A methionine in a loop, flanked along the chain by lysine-bearing helices, marks this site on a GNAT family acetyltransferase from Clostridia. The binder is an antibody Fv. Every structure and outcome here is computed, and none has been checked by experiment.

Target: MIDIKDVMPISFLKKEPFTGSYQGMRYRMEKSEIPLAENSEEKKIVLKICIWPQPFCFDKTDETKKTWETFEFSPEGLTQAVNWLNIKYKDEKERWTRD

Starting antibody: VH: EVQLVESGGGLVKPGGSLRLSCAASGFDFELYRMHWVRQTPEKRLEWVATIYPYLGNTYFPDSVKGRFTISRDNAKNSLYLQMNSLRAEDTAVYYCARDLGTYYGLYDDAMEVWGQGTTVTVSS VL: DIVMTQTPLSLSVTPGQPASISCKSSQRLLDDLGDNQLNWYLQKPGQSPQLLIYYGSNRASGVPDRFSGSGSGTDFTLKISRVEAEDVGVYYCMQTEAFPYTFGGGTKVEIK

Predicted structure:
Amino acid sequence: MIDIKDVMPISFLKKEPFTGSYQGMRYRMEKSEIPLAENSEEKKIVLKICIWPQPFCFDKTDETKKTWETFEFSPEGLTQAVNWLNIKYKDEKERWTRD
Amino acid sequence: EVQLVESGGGLVKPGGSLRLSCAASGFDFELYRMHWVRQTPEKRLEWVATIYPYLGNTYFPDSVKGRFTISRDNAKNSLYLQMNSLRAEDTAVYYCARDLGTYYGLYDDAMEVWGQGTTVTVSS
Amino acid sequence: DIVMTQTPLSLSVTPGQPASISCKSSQRLLDDLGDNQLNWYLQKPGQSPQLLIYYGSNRASGVPDRFSGSGSGTDFTLKISRVEAEDVGVYYCMQTEAFPYTFGGGTKVEIK
Repeated sequence: MIDIKDVMPISFLKKEPFTGSYQGMRYRMEKSEIPLAENSEEKKIVLKICIWPQPFCFDKTDETKKTWETFEFSPEGLTQAVNWLNIKYKDEKERWTRD
Repeated sequence: EVQLVESGGGLVKPGGSLRLSCAASGFDFELYRMHWVRQTPEKRLEWVATIYPYLGNTYFPDSVKGRFTISRDNAKNSLYLQMNSLRAEDTAVYYCARDLGTYYGLYDDAMEVWGQGTTVTVSS
Repeated sequence: DIVMTQTPLSLSVTPGQPASISCKSSQRLLDDLGDNQLNWYLQKPGQSPQLLIYYGSNRASGVPDRFSGSGSGTDFTLKISRVEAEDVGVYYCMQTEAFPYTFGGGTKVEIK
């Protein structure tokens, strides 16, 4: 399973995205913005996660193979993101194996 | 009590090498981002290196990149700075410093705890 | 690199009087989360630096409330409401918005 120590902390993610992998599941964590409300000019900072199957990097992977999810940009949100990664790994195991 | 103690400074010729050590005590060393900062004879402070816990990503200014290496040994509660190809401008008091927050915290990037420093003199 | 400029270079203060130190950065230090990536340190004579203020205005543990930080973006101020003899030393600002982290040149505070 992915442990919280296997990813970079929020203090790192404030400045740079982080890319990791676990047994054929690749993932990217990044700071991002969403509108506070529909049509609002005000923005909320969030933790945005992408997962996709091996073997290609984020930039070379077809967008239809990517799954996105959003969490609070906080230590608690990062913990929830790691839990989500582990759930997606277990629930979608055939997705992470090569043909 | 929280304590950082540097050692390994000395006099070295240009082009030489030194390895600085920082012994940490009184806190859970493995949780913290660690830094080296130096103070020149002119009393200017210069950031030298940062190392993250666990994954161990490192950062350096261009002035030392490629010449200096930062490392840690969590089993020994120790931080190291390997300095190669030393130059006269590397002459300084070298401090190790602990970041304000732990790995799990939101607020770090501030150097909350400092050692007493160790002096490196690079002179022919 | 972000250049940090401190003024004045030195200050001579009568005990009990206020002091004010300016730090200006060449780039904005306010991050996307609304935190100013600017810290203040004091180096007392013969000692290592010690953290006074982090993120522009937050006092570090054990720092007396006569110390306050203010400002945002590129202009920051450290104020000492009533200078005491133990406050002498060199004050440095430091930005942590971008690598390489950089310090100001220091402001020496003395008692006259």

Antibody residues are marked HC (heavy chain) or LC (light chain), and unmarked residues, such as that methionine, Met8, belong to the target. Numbering runs sequentially along each chain. Each round mutates the incumbent, the best design so far.

## Round 1

In CDR-L3, LC Glu97 grazes Lys15, while LC Phe99 has no stable contact. Can a variant with LC E97I and F99Y out-bind the starting antibody?

Yes, it is predicted to, and it becomes the incumbent. Both new side chains only brush Lys15. Elsewhere, HC Asn57 gains contact with Phe12, and the HC Leu106 backbone hydrogen-bonds to Lys14, so the benefit may be indirect.

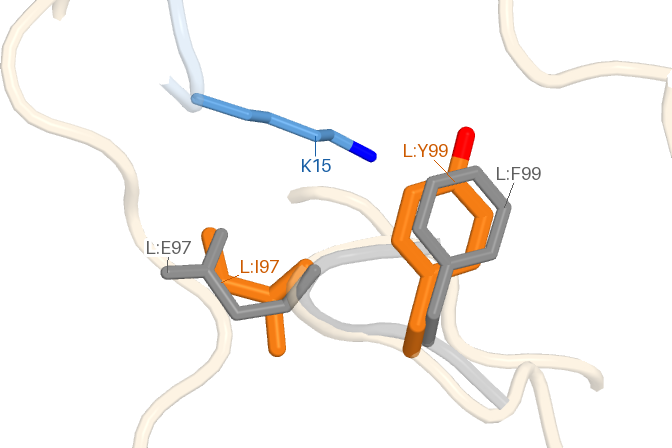
LC E97I and F99Y beside Lys15, with old side chains gray, new ones orange and target residues blue. These views use one predicted model apiece and draw its polar contacts as dashes; the text follows the consensus of the predictions, so the two can differ.

## Round 2

HC Tyr54 rests on Lys5, LC Leu33 sits against Lys14, Ile45 and Phe73, and LC Ile97 skims Lys15. True or false: HC Y54G with LC L33D and I97E strengthens binding.

False; predicted binding gets much weaker, and the incumbent stays. No reliable bound arrangement emerges. Removing a ring while putting a charge beside hydrophobic Ile45 and Phe73 is a plausible cause.

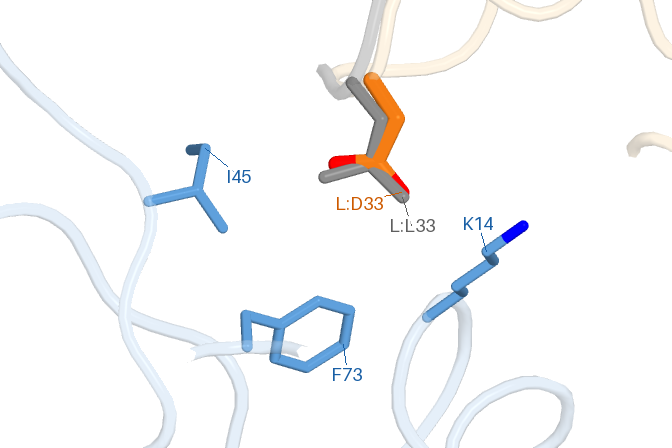
LC L33D with Lys14, Ile45 and Phe73.

## Round 3

HC Glu30 grazes Lys5. LC Asp32 salt-bridges Lys31, contacts Ile45 and lies near like-charged Glu33, while LC Leu33 covers Lys14, Ile45 and Phe73. Would HC E30G with LC D32G and L33F tighten or loosen the grip?

Loosen it, by prediction, so the mutations are dropped. LC Phe33 keeps the leucine's partners, but the glycines offer almost no contact. The lost bridge to Lys31 may outweigh any relief from repulsion by Glu33.

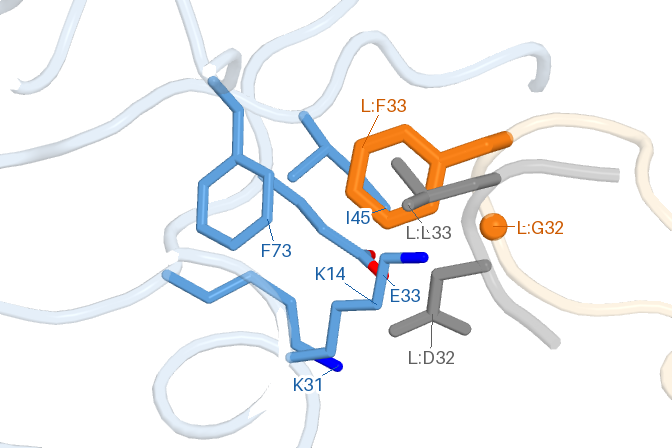
LC L33F and D32G with Lys14, Lys31, Glu33, Ile45 and Phe73.

## Round 4

In CDR-H2, HC Tyr54 meets Lys5, and HC Leu55 nestles against Asp6, Val7, Met8 and Phe18. Imagine a version differing only by HC Y54W and L55F. How would its affinity compare?

Its modelled affinity is far lower than the incumbent's. HC Trp54 still meets Lys5, but HC Phe55 loses Asp6 and Val7, and HC Tyr103 slips off Lys5. The larger rings probably fit this stretch poorly.

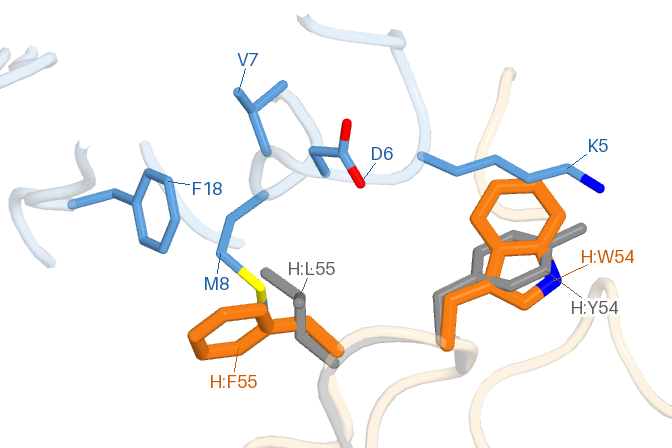
HC L55F and Y54W with Lys5, Asp6, Val7, Met8 and Phe18.

## Round 5

HC Asn57 contacts Met8 and Phe12, HC Tyr104 brushes Ile4, Lys5 and Pro75, and HC Asp108 hydrogen-bonds to Ser11 and salt-bridges Lys14. Could you check whether HC N57F, Y104F and D108G make a better binder?

No, the two designs are predicted to be on par, and the incumbent remains. HC Phe57 adds Phe18, and HC Phe104 settles on Ile4. The aspartate's bonds vanish, but HC Arg33 takes over at Ser11. Gains and losses may cancel.

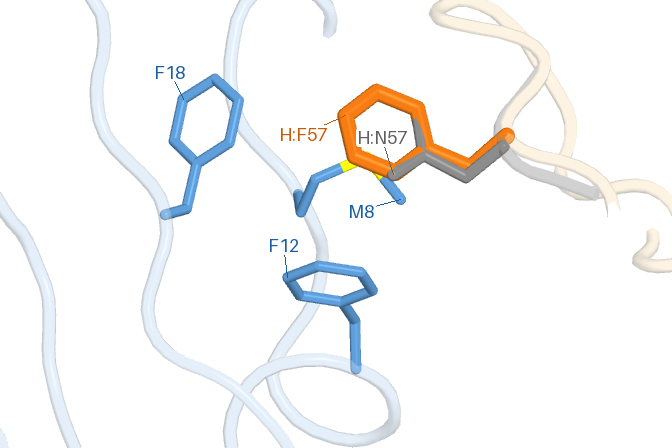
HC N57F with Met8, Phe12 and Phe18.

## Round 6

HC Tyr59 hydrogen-bonds to Glu16, the HC Leu106 backbone bonds to Lys14, and LC Leu33 lies against Lys14, Ile45 and Phe73. What do HC Y59F and L106I with LC L33D do to complex formation?

It is predicted to be strongly disfavoured, so none is kept. HC Ile106 preserves the backbone bond, but HC Phe59, lacking a hydroxyl, trades Glu16 for Phe12. LC Asp33 loses Phe73 and only skims Lys14 and Ile45. Either loss could matter.

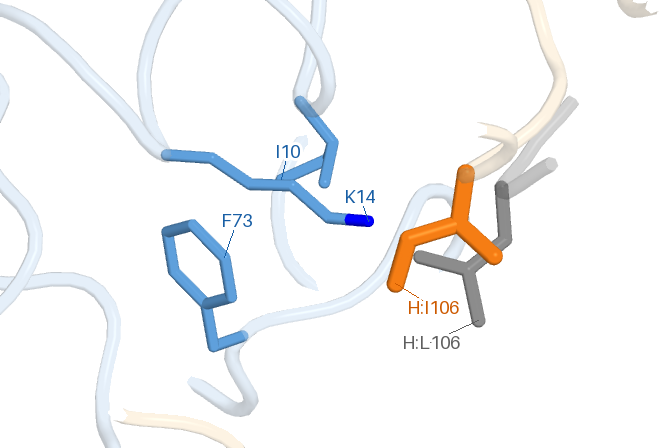
HC L106I with Ile10, Lys14 and Phe73.

## Round 7

HC Tyr103 hydrogen-bonds to the backbone of Ile4 and Val7 and leans on Lys5 and Pro9. HC Tyr54 and HC Leu55 cover Lys5 through Met8, plus Phe18. Can a variant with HC Y54Q, L55F and Y103I out-bind the incumbent?

No, it is predicted to fall far short. HC Gln54 bonds to the Val7 backbone, but HC Phe55 loses Val7 and HC Ile103 keeps only Lys5. Bonds to Lys14 also rearrange. Isoleucine's inability to replace the tyrosine's hydrogen bonds likely contributes.

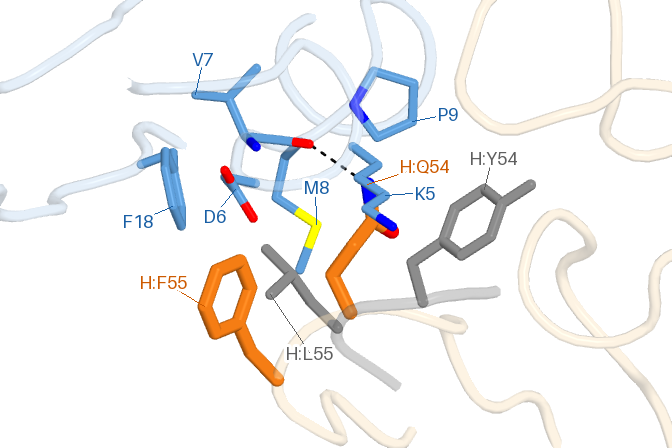
HC L55F and Y54Q with Lys5 through Pro9 and Phe18.

## Round 8

HC Tyr54 lies on Lys5, HC Tyr104 lightly meets Ile4, Lys5 and Pro75, and HC Gly105 grazes Pro75. True or false: HC Y54Q, Y104M and G105M strengthen binding.

False; computed binding is far weaker, and the incumbent holds. HC Gln54 retains Lys5, but the methionines find little to hold, and HC Tyr103 loses its bonds to the target backbone. Replacing a flexible glycine may distort CDR-H3.

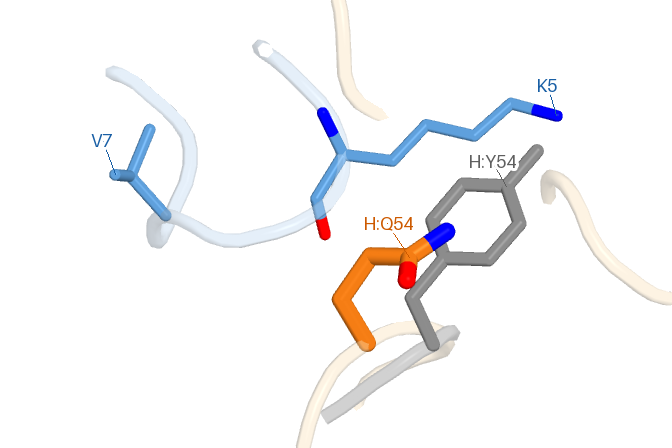
HC Y54Q with Lys5 and Val7.

## Round 9

HC Asn57 touches Met8 and Phe12, HC Tyr104 skims Ile4, Lys5 and Pro75, and HC Asp108 bonds to Ser11 and Lys14. Would HC N57K, Y104F and D108E tighten or loosen the grip?

Tighten it, by prediction, and all three carry forward. HC Lys57 keeps the same partners, HC Phe104 rests on Ile4, and HC Glu108 holds Ser11. Closer hydrophobic contact with Ile4 may help, but Lys14 loses its salt bridge here and a hydrogen bond from LC Tyr55, so the contacts do not fully explain the gain.

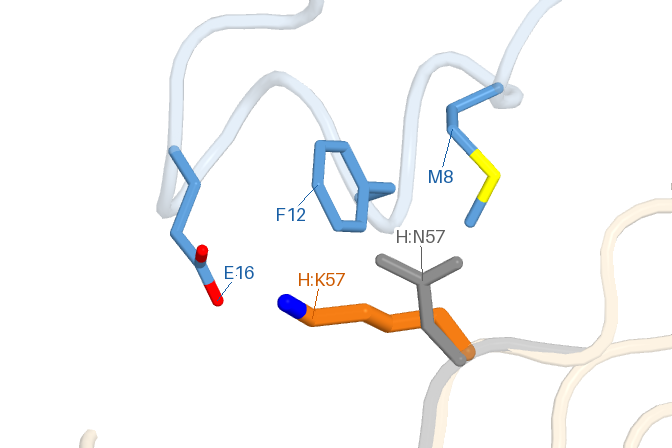
HC N57K with Met8, Phe12 and Glu16.

## Round 10

HC Glu30 now salt-bridges Lys5, and HC Tyr59 hydrogen-bonds to Glu16. Picture the incumbent with only HC E30F and Y59W added. How would its affinity compare?

Expected affinity is much lower, and both are discarded. HC Phe30 makes no lasting contact, while HC Trp59 touches Phe12 and Glu16 without the hydrogen bond. Aromatic bulk seems a poor substitute for these polar pairings.

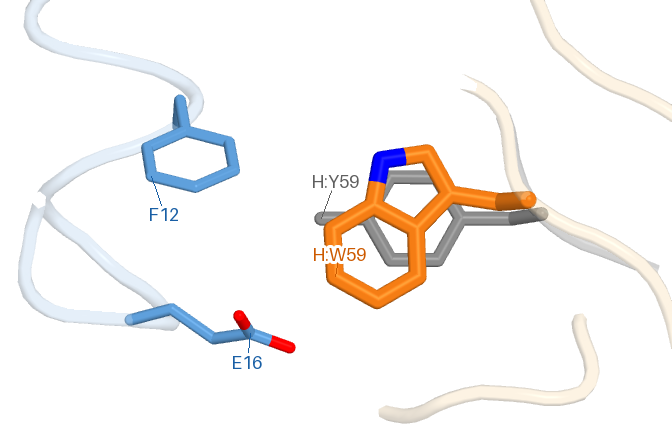
HC Y59W with Phe12 and Glu16.

## Round 11

HC Tyr52 lies against Met8, Pro9 and Phe12, HC Tyr103 holds Pro9 and the Val7 backbone, and LC Asp32 pairs with Lys31. Is the version with HC Y52I, HC Y103V and LC D32W a better binder?

No, it is predicted to be far poorer than the incumbent. Its placement is too uncertain for contacts to be read. Losing both rings and a salt bridge probably removes too much support.

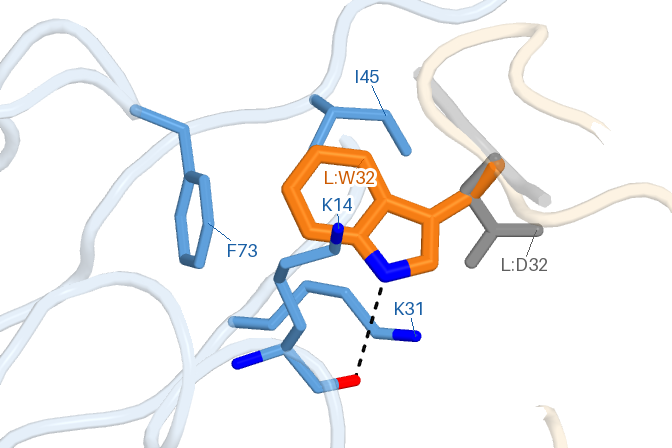
LC D32W with Lys14, Lys31, Ile45 and Phe73.

## Round 12

HC Tyr52 spans Met8, Pro9 and Phe12, and LC Tyr101 hydrogen-bonds to Lys15. How will HC Y52L and LC Y101R affect complex formation?

It is predicted to be heavily disfavoured, leaving the incumbent in place. HC Leu52 merely brushes Met8 and Phe12, and LC Arg101 brings positive charge near Lys15. Looser packing and repulsion likely outweigh a new bridge from LC Asp31 to Lys14.

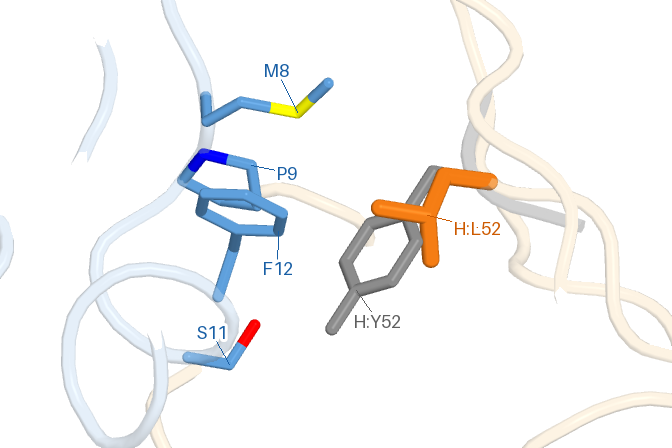
HC Y52L with Met8, Pro9, Ser11 and Phe12.

## Round 13

HC Tyr59 bonds to Glu16, while HC Tyr103 bonds to the Val7 backbone and touches Pro9. Can a variant with HC Y59L and Y103L out-bind the incumbent?

No, it falls far short in the prediction. HC Leu59 loses steady contact, HC Leu103 meets Lys5 and Pro9 without hydrogen bonding, and the bridge from HC Glu30 to Lys5 breaks. Hydrophobic contact alone appears insufficient.

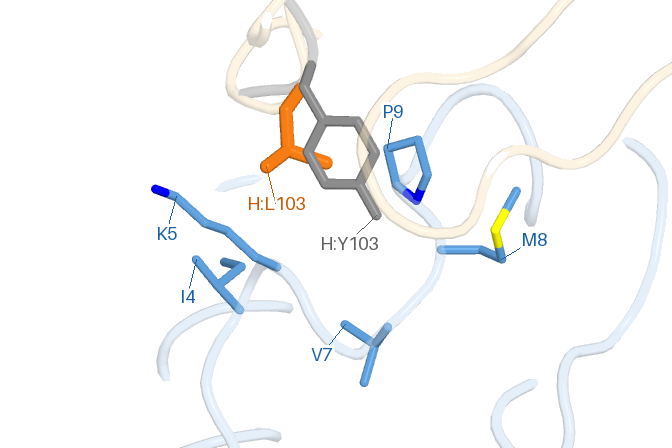
HC Y103L with Ile4, Lys5, Val7, Met8 and Pro9.

## Round 14

HC Lys57 contacts Met8 and Phe12, HC Tyr107 has no consistent partner, and HC Glu108 bonds to Ser11. True or false: HC K57Y, Y107L and E108G strengthen binding.

False; modelled binding is essentially unchanged, so the incumbent stays. HC Tyr57 adds Phe18, HC Leu107 grazes Ser11, and HC Gly108 loses contact. HC Arg33 again bonds to Ser11, which may compensate.

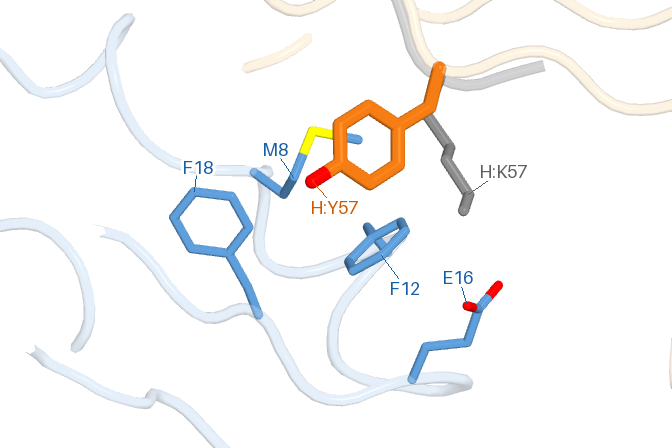
HC K57Y with Met8, Phe12, Glu16 and Phe18.

## Round 15

HC Tyr54 rests on Lys5, HC Phe104 on Ile4, and LC Leu33 on Lys14, Ile45 and Phe73. Would HC Y54Q and F104V with LC L33K tighten or loosen the grip?

Loosen it greatly, by prediction, and none is retained. No trustworthy complex emerges. The smaller HC side chains may give up contact, and a lysine probably sits badly between positive Lys14 and hydrophobic neighbours.

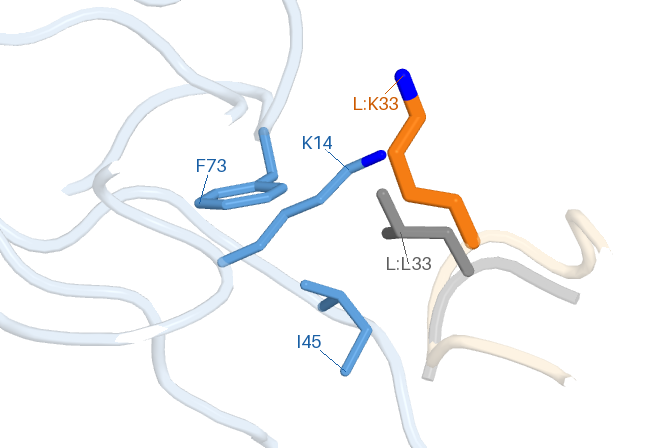
LC L33K with Lys14, Ile45 and Phe73.

## Round 16

HC Glu108 hydrogen-bonds to Ser11, and LC Gln37 just reaches Lys14. Imagine changing only HC E108G and LC Q37Y. How would affinity compare?

Predicted affinity is higher, and both are kept. LC Tyr37 hydrogen-bonds to Lys14 and lies against Lys15. HC Gly108 leaves Ser11 to HC Arg33, while HC Leu106 gains Ile10 and LC Asp32 packs closer to Lys31. The tyrosine plausibly helps by engaging both lysines, though neither mutation is tested alone.

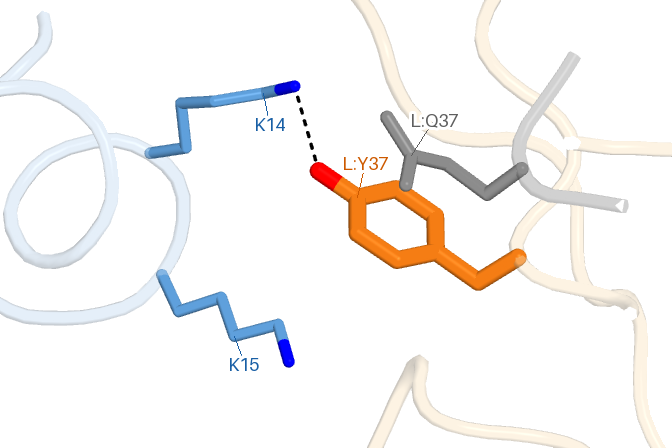
LC Q37Y with Lys14 and Lys15.

## What the target wants

The round 16 design is best overall, with far better predicted binding than the start. Relative to the start, it carries HC N57K, Y104F and D108G and LC Q37Y, E97I and F99Y.

Final antibody: VH: EVQLVESGGGLVKPGGSLRLSCAASGFDFELYRMHWVRQTPEKRLEWVATIYPYLGKTYFPDSVKGRFTISRDNAKNSLYLQMNSLRAEDTAVYYCARDLGTYFGLYGDAMEVWGQGTTVTVSS VL: DIVMTQTPLSLSVTPGQPASISCKSSQRLLDDLGDNYLNWYLQKPGQSPQLLIYYGSNRASGVPDRFSGSGSGTDFTLKISRVEAEDVGVYYCMQTIAYPYTFGGGTKVEIK

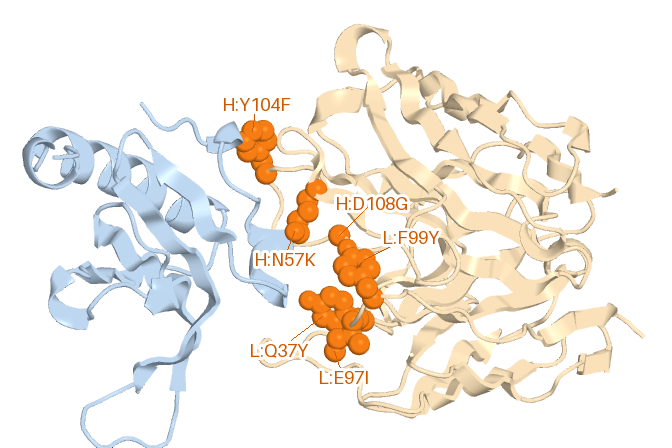
The final complex, with the target pale blue, the binder pale orange and side chains that differ from the start as orange spheres.

Because mutations come in groups, preferences at single positions are inferences. Around Met8, the predictions favour closely fitted rings and hydrophobic side chains: HC Tyr52 on Met8, Pro9 and Phe12, HC Tyr54 on Lys5, HC Leu55 by Val7 and Phe18, and HC Phe104 on Ile4. They also favour tyrosines that hydrogen-bond, HC Tyr103 to the target backbone and HC Tyr59 to Glu16, and hydrophobic LC Leu33 against Ile45 and Phe73.

For the target's lysines, the favoured partners are acids and tyrosines: HC Glu30 for Lys5, LC Asp35 and LC Tyr37 for Lys14, HC Asp109 and LC Tyr101 for Lys15, and LC Asp32 for Lys31. HC positions 57 and 108 appear more tolerant, the latter accepting glycine when HC Arg33 serves Ser11.

The predictions argue against replacing the tyrosines at HC 52, 54, 59 and 103, enlarging HC 54 and 55 together, charging LC 33, removing the acids facing Lys5 and Lys31, or placing positive charge beside Lys15.